# Substitutions in a minibinder against restriction endonuclease subunit R

The target is restriction endonuclease subunit R from a Bacteroidota bacterium.

Target sequence: MKSLQIQFRNYDFRFRKEKEEEKIFDIIRKKFVALTPEEFVRQNILHHLVFDKHYPKGLISIETGLKVFELNKRTDLIVFDKNAKPFLLIECKAPAIKVTQAVLDQVSRYNLKLKAPFIVVSNGNETLICKINFETEEYIFLQELPAIDGK

Starting binder sequence: DAVEVLRRLAEQGIDSDDDARRVFHILREFIDEDRFDNIETLELGLRLLRRAIRVLARLGDDDLRFVLSNIYRQVRAELREARRRQ

This is the structural model for those sequences.
């Protein structure tokens, strides 16, 4: 198991204060959401996917029909491929939460129904990226996010 | 130009899985290329998506239906923001 540190750029985040609550603009949901440590990690990863890795925004899903896939509300990001199949499942954690094998195993259990070939767990400082072999049930740890075949 | 593409798509009808998949490819590209540039294109896009989603529900293609629903939510959010700005 080998984690990596994603080098986030200084993205042009939009911040707002509403009723003494700090908010950050979500470029997929097109609305301001509560700015928590976990949300800031999610927004950095989201901006990295879109602007650095060129993932198409139309293929990224946040806070989606988790009941349809029987996932809990804590599953953060699902990316689909150009054939509308699950491609990447991403679980974001607050920076204080350690990224461990136990966390990876939990996310992998959620992925049994989704069957995305890639899963990611990140707290912003450490990121695990895994390719899943569904025949052998093995993880292959990667040192970069997979290229997406979006067009 | 954008409006005309969407109008032609609407005129062709959306009745099969292949039709819904065409809607998916075209509207995904509209999102990625920022081609939803006014309220008219956003509203037309939503009508196309609602039709395609209903067709997929009847046909039982839940995977494509889910992805189109994601696109639908993104276009709807964009329309709300566009209306707020005027």
């Amino acid at each position: 198991m080998k984690s990596l540190q994603i080098q986030f750029r200084n993205y042009d985040f939009r911040f707002r204060k509403e009723k003494e609550e700090e908010k950050i603009f979500d470029i997929i949901r097109k609305k301001f959401v509560a700015l928590t440590p976990e949300e800031f990690v999610r927004q950095n990863i989201l901006h990295h996917l879109v602007f650095d890795k060129h993932y198409p925004k139309g293929l990224i899903s946040i806070e989606t029909g988790l009941k349809v896939f029987e996932l809990n509300k804590r599953t953060d990001l699902i990316v689909f491929d150009k054939n509308a199949k699950p491609f990447l499942l991403i679980e974001c954690k607050a920076p204080a939460i350690k990224v461990t094998q136990a966390v990876l195993d939990q996310v992998s259990r959620y992925n049994l129904k989704l069957k995305a070939p890639f899963i990611v767990v990140s707290n912003g400082n450490e990121t695990l990226i895994c390719k899943i072999n569904f025949e052998t049930e093995e993880y292959i740890f990667l040192q970069e996010l997979p290229a997406i075949d979006g067009k | 130009d954008a409006v005309e593409v969407l109008r032609r798509l609407a005129e062709q009808g959306i009745d099969s899985d292949d039709d819904a998949r065409r809607v998916f490819h075209i509207l995904r590209e509209f999102i990625d290329e920022d081609r939803f540039d006014n309220i008219e294109t956003l509203e037309l896009g939503l009508r196309l998506l609602r039709r395609a989603i209903r067709v997929l529900a009847r046909l039982g293609d839940d995977d494509l239906r889910f992805v189109l629903s994601n696109i639908y939510r993104q276009v709807r959010a964009e329309l709300r923001e566009a209306r707020r700005r005027q």

All structures and outcomes here come from computational predictions assessed at the binding interface, and none is measured.

Mutant 1. With H25Q in place, predicted binding is about the same as for the starting design. In binder helix 2, H25 only grazes target K82, whereas Q25 hydrogen bonds to its backbone. Binder R28 also settles against that lysine, bringing like charges together, and binder F66 leaves target G65 and F69. These changes may cancel out, and H25 stays.

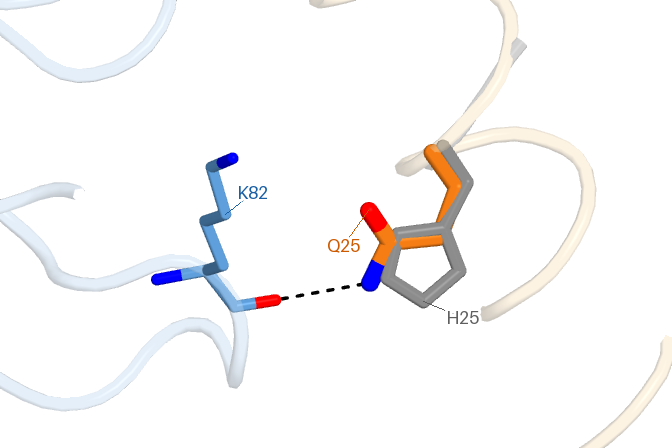
H25Q beside target K82, with the old side chain gray, the new one orange and target residues blue. Here and below, any dashes link polar atoms that lie close in one sampled model; the discussion ignores those that don't recur across predictions.

Mutant 2. Relative to the starting design, D32H gives a far poorer predicted binder. D32, in helix 2, rests against target P56 and hydrogen bonds to the backbone of K57 and G58. With histidine, the binder cannot be placed reliably. The carboxylate probably suits these backbone amides better, and it is retained.

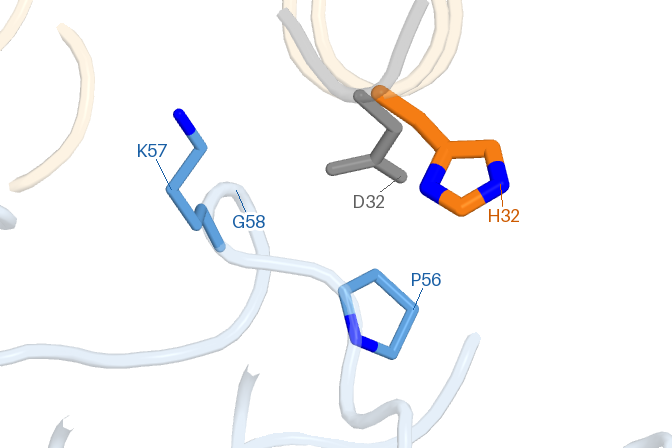
D32H with target P56, K57 and G58.

Mutant 3. Logged Q74H. Predicted affinity for the target: worsened. Q74, in helix 4, lies against target I28 and hydrogen bonds to the backbone of K57 and I60. Histidine keeps the I28 and K57 contacts but drops the bond to I60, while binder D32 loses its bond to target G58. The ring seems an imperfect replacement for glutamine's flexible amide, so Q74 stays.

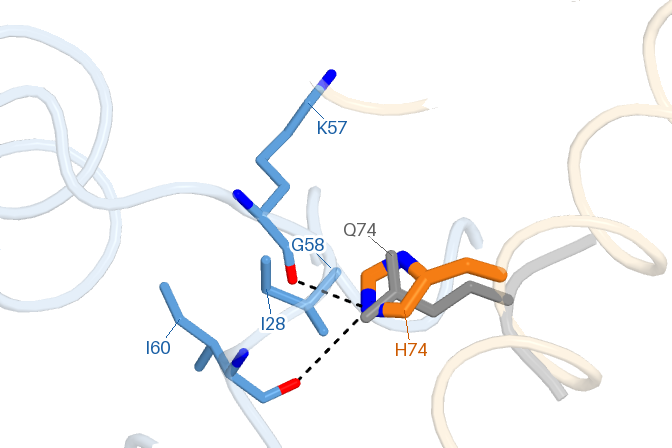
Q74H with target I28, K57, G58 and I60.

Mutant 4. With D32F in place, modelled binding is far weaker than for the starting design, and the substitution is dropped. A phenyl ring cannot accept the hydrogen bonds that aspartate makes with the backbone of target K57 and G58. That is a plausible cause, though there is no trustworthy bound structure to inspect.

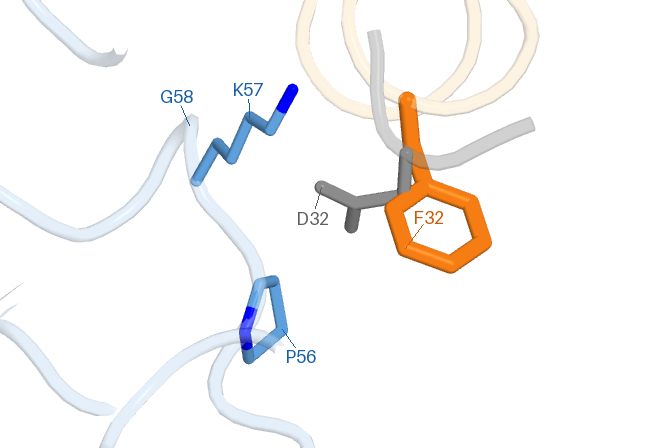
D32F with target P56, K57 and G58.

Mutant 5. Relative to the starting design, F24D gives a poorer predicted binder. F24, in helix 2, nestles against target L59, K82 and A84, while aspartate finds no lasting partner. Binder I31 and D32 also lose contact with target G58. Despite its lysine, this patch appears to favor nonpolar surface over a short acid. F24 is kept.

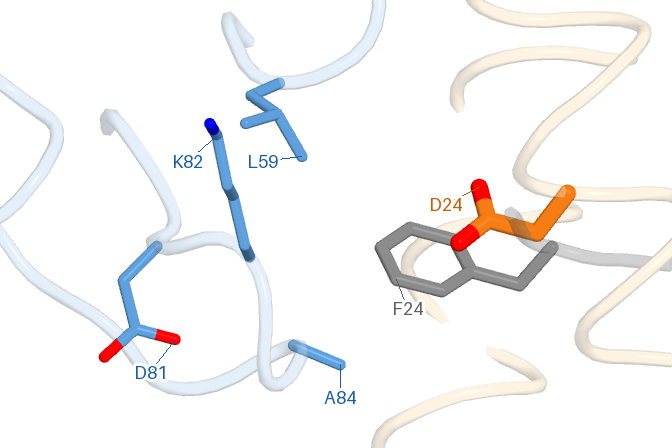
F24D with target L59, D81, K82 and A84.

Mutant 6. Logged D32Y, D63R and N70L. Computed affinity: worsened. Y32 still meets target P56 but hydrogen bonds to D149 instead of the K57 and G58 backbone. In helix 4, R63 trades a salt bridge with target K85 for packing against V68 and F69. L70 touches target S61 and F80 but lacks asparagine's bond to the I60 backbone. The binder shifts, and its new contacts apparently fail to repay the old ones. No substitution can be blamed alone, and none is kept.

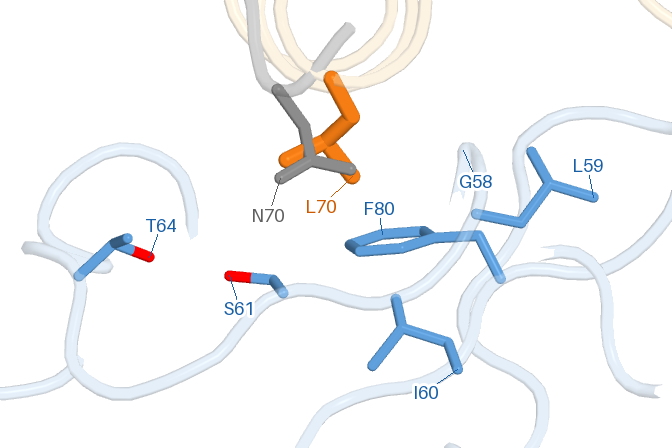
N70L with target G58, L59, I60, S61, T64 and F80.

Mutant 7. With R21M, N70S and Q74F in place, predicted binding is far weaker than for the starting design. M21, in helix 2, leans on target A84, which arginine only brushed. S70 hydrogen bonds to target S61, and F74 lies against target I28 and K30, but neither retains its predecessor's backbone bonds. Their loss may outweigh gains such as a salt bridge from binder R73 to target E63, although the individual effects cannot be separated. The set is discarded.

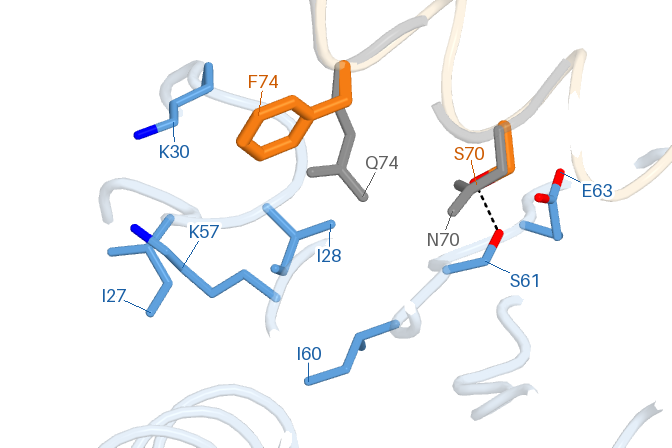
Q74F and N70S with target I27, I28, K30, K57, I60, S61 and E63.

Mutant 8. Relative to the starting design, F24D, R28D and Q74V together give a far poorer predicted binder, with no dependable placement. Originally, binder F24 and R28 both cover target L59, and Q74 bonds to the target backbone. The shorter replacements probably weaken helices 2 and 4 at once, and none is carried forward.

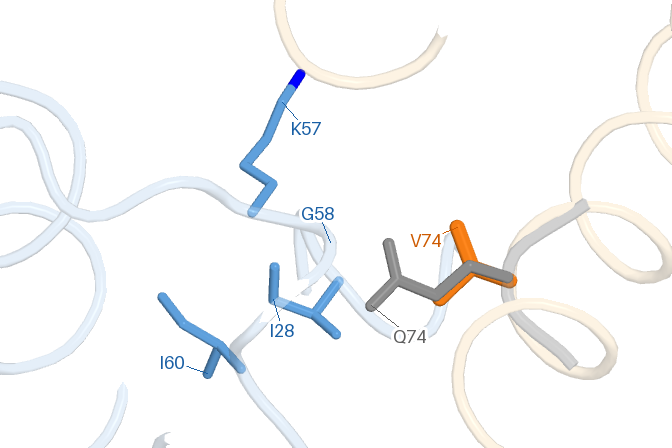
Q74V laid onto the earlier design's pose, with target I28, K57, G58 and I60.

Mutant 9. Logged Q74K. Predicted affinity: greatly worsened. Lysine keeps the backbone bond to target I60 but loses the K57 bond and the I28 packing. Binder N70 loses its own bond to target I60, and target K30 parts from binder A77 while pairing with binder D34. A positive charge may sit poorly near the target's lysines. Q74 stays.

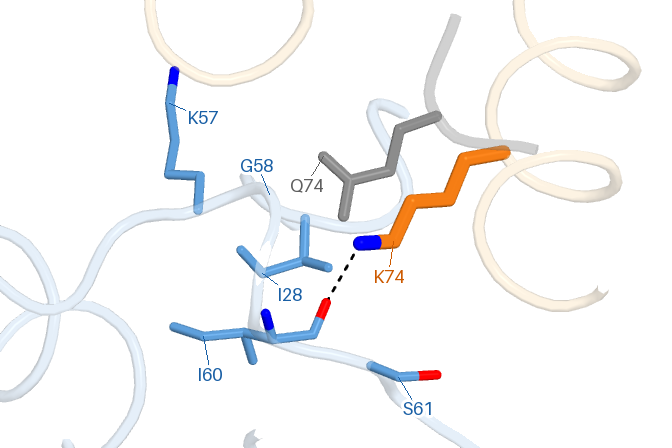
Q74K with target I28, K57, G58, I60 and S61.

Mutant 10. With A77W in place, computed binding is far weaker than for the starting design. The small A77, in helix 4, sits against target K30, and the tryptophan mutant has no reliable bound arrangement. There may be too little room for an indole ring, and alanine is retained.

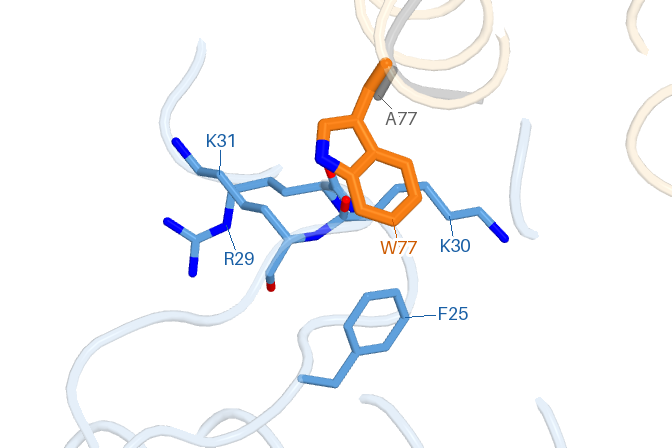
A77W laid onto the earlier design's pose, with target F25, R29, K30 and K31.

Mutant 11. Relative to the starting design, I71T gives a far poorer predicted binder and is set aside. I71, in helix 4, only skims target G58, yet with threonine the binder's placement becomes uncertain. Direct contacts do not explain this. Isoleucine may support the binder's own hydrophobic packing.

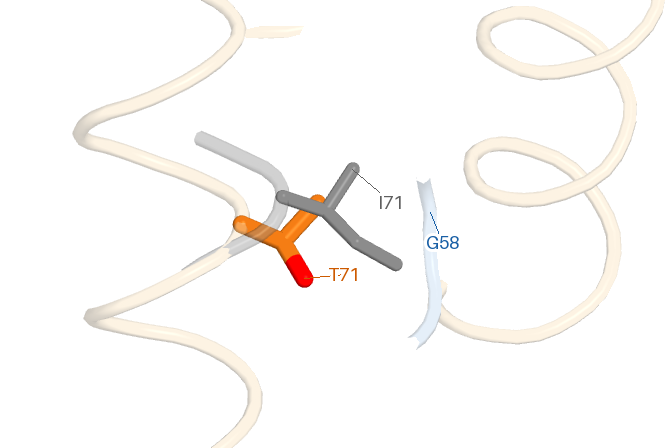
I71T beside target G58.

Mutant 12. Logged D18A, R28A and F66M. Predicted affinity: improved. In helix 2, position 18 has no persistent target contact before or after, and A28 gives up arginine's packing against target G58 and L59. In helix 4, M66 keeps target F80 and exchanges G65, V68 and F69 for T64. Binder L64 gains target A84, while binder D32 loses its bond to target G58. Flexible methionine may help the helix settle, but no substitution can be credited alone. All three carry forward into the best design so far.

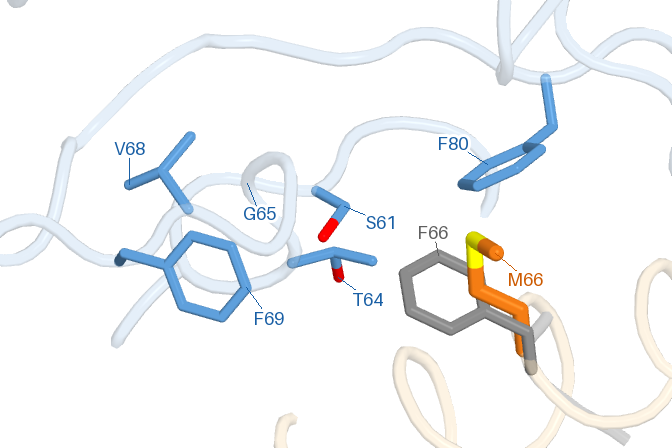
F66M with target S61, T64, G65, V68, F69 and F80.

Mutant 13. With I71S in place, predicted binding is weaker than for the best design so far. Serine, like isoleucine, scarcely reaches target G58. The losses lie elsewhere, as binder F24, D63 and L64 let go of target K82, K85 and A84, respectively. As with threonine, this suggests an indirect supporting role for the nonpolar I71, which stays.

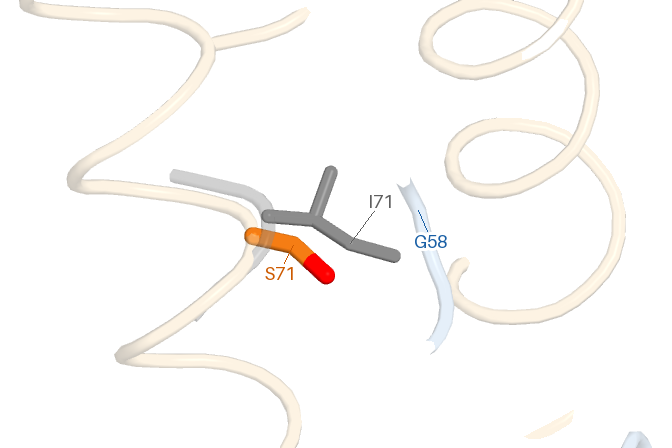
I71S beside target G58.

Mutant 14. Relative to the best design so far, Q74K gives a far poorer predicted binder and is dropped again. This time lysine keeps the backbone bonds to target K57 and I60, so those alone are insufficient. Packing against target I28 disappears, binder N70 loses a bond to the target G58 backbone, and target K30 again exchanges binder A77 for D34. Lysine's charge or length probably disturbs its neighbors.

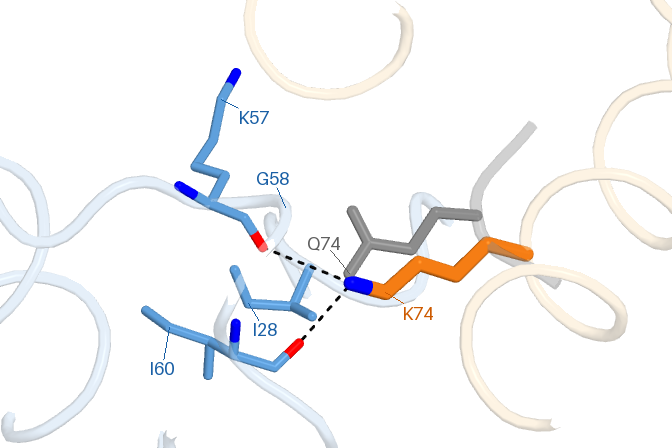
Q74K with target I28, K57, G58 and I60.

Mutant 15. Logged D63N. Modelled affinity: maintained. The neutral amide gives up the salt bridge with target K85 and rests against P86, while binder M66 picks up target F69. The salt bridge appears replaceable by modest packing, but without a gain D63 stays.

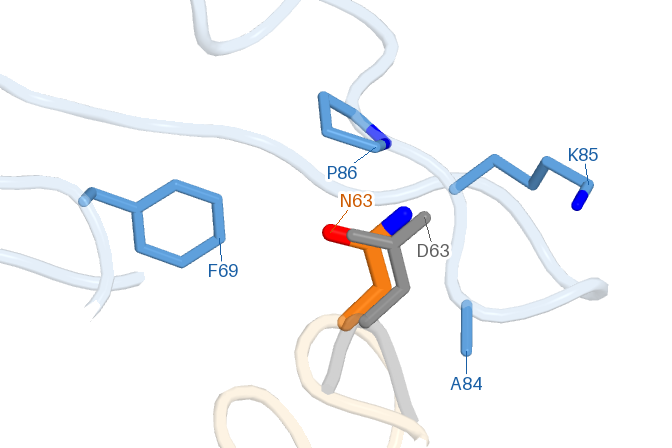
D63N with target F69, A84, K85 and P86.

Mutant 16. With E78I in place, predicted binding is stronger than for the best design so far. E78, in helix 4, forms a salt bridge with target K30. Isoleucine packs against that lysine instead, and binder R80 gains a hydrogen bond to its backbone. Covering the lysine's hydrocarbon stem and engaging its backbone may be worth more than an ion pair that competes with water. E78I carries forward.

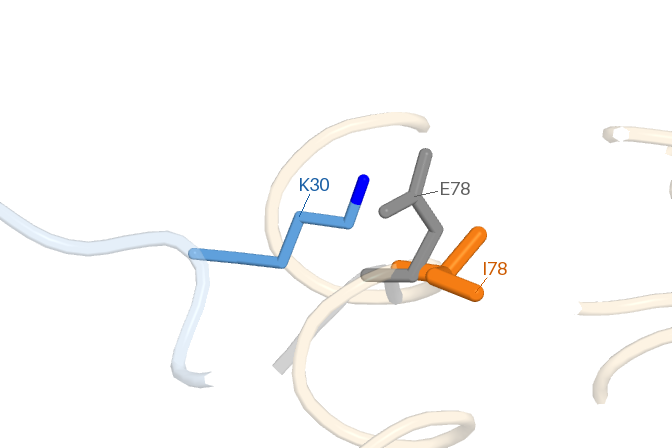
E78I beside target K30.

Mutant 17. Relative to the best design so far, V67L gives a poorer predicted binder. V67, in helix 4, fits against target F80 and A84, and leucine additionally reaches L59. However, binder N70 and R80 lose their backbone bonds to target G58 and K30, respectively. The extra bulk may nudge the helix out of position, and valine is kept.

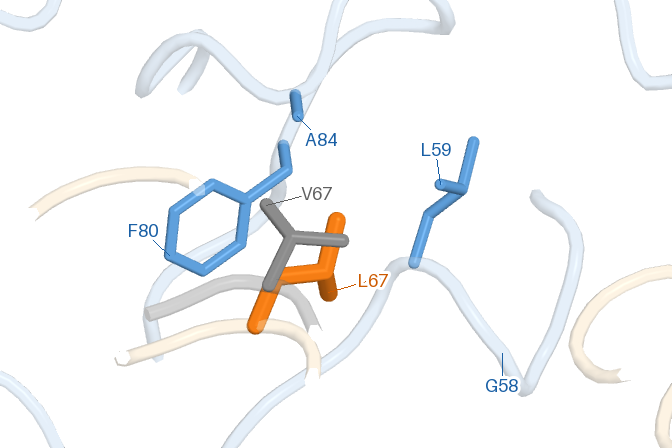
V67L with target G58, L59, F80 and A84.

Mutant 18. Logged R73M. Predicted affinity: maintained. R73, in helix 4, hydrogen bonds to target T64, which methionine only brushes, and binder M66 gains contact with target G65. The hydrogen bond seems either minor or offset by that packing. R73 stays.

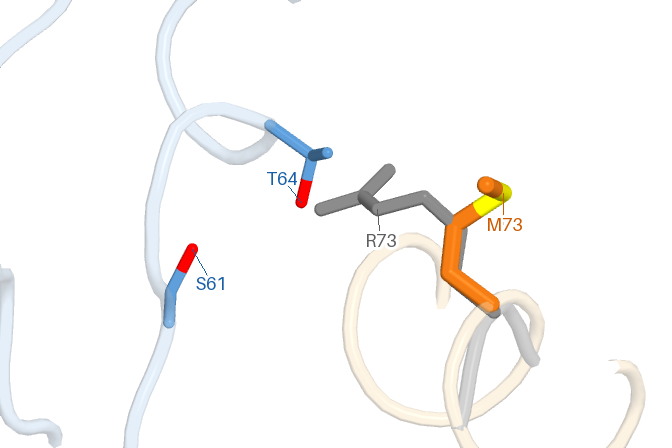
R73M with target S61 and T64.

The best design overall carries D18A, R28A, F66M and E78I. It is predicted to bind better than the starting design, and its interface is modelled with confidence.

Final binder sequence: DAVEVLRRLAEQGIDSDADARRVFHILAEFIDEDRFDNIETLELGLRLLRRAIRVLARLGDDDLRMVLSNIYRQVRAILREARRRQ

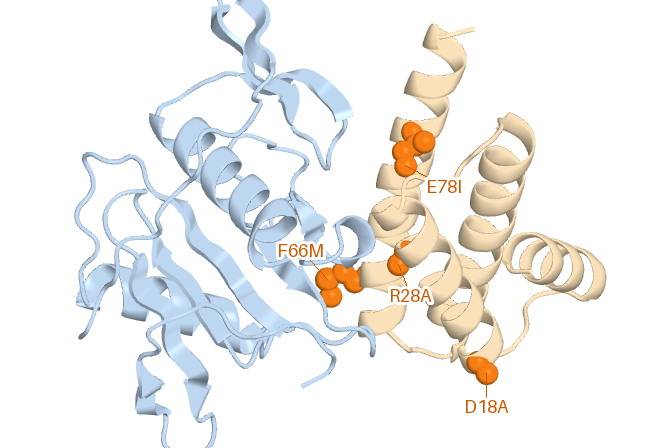
The whole final complex, with the target pale blue, the binder pale orange and side chains that differ from the start as orange spheres.

The predictions favor a binder that meets the backbone of target K57, G58 and I60 with well-fitted polar side chains: aspartate at 32, asparagine at 70 and glutamine at 74. Every replacement at these positions fares worse, although N70 is changed only alongside other residues.

Around these bonds, the models prefer nonpolar side chains of matching size. Binder F24 covers target L59, K82 and A84, binder M66 and V67 meet target F80, and binder A77 and I78 lie against target K30. Of the retained substitutions, only E78I shows its benefit in isolation. Isoleucine is also favored at 71 despite its slight contact, whereas the charges of binder D63 and R73 each appear dispensable.

The predictions argue against rings at 32, an acid at 24, small polar residues at 71, lysine or histidine at 74, and added bulk at 67 or 77. They also caution against gaining side-chain packing at the expense of the backbone bonds, or assuming that every target lysine needs an acidic partner.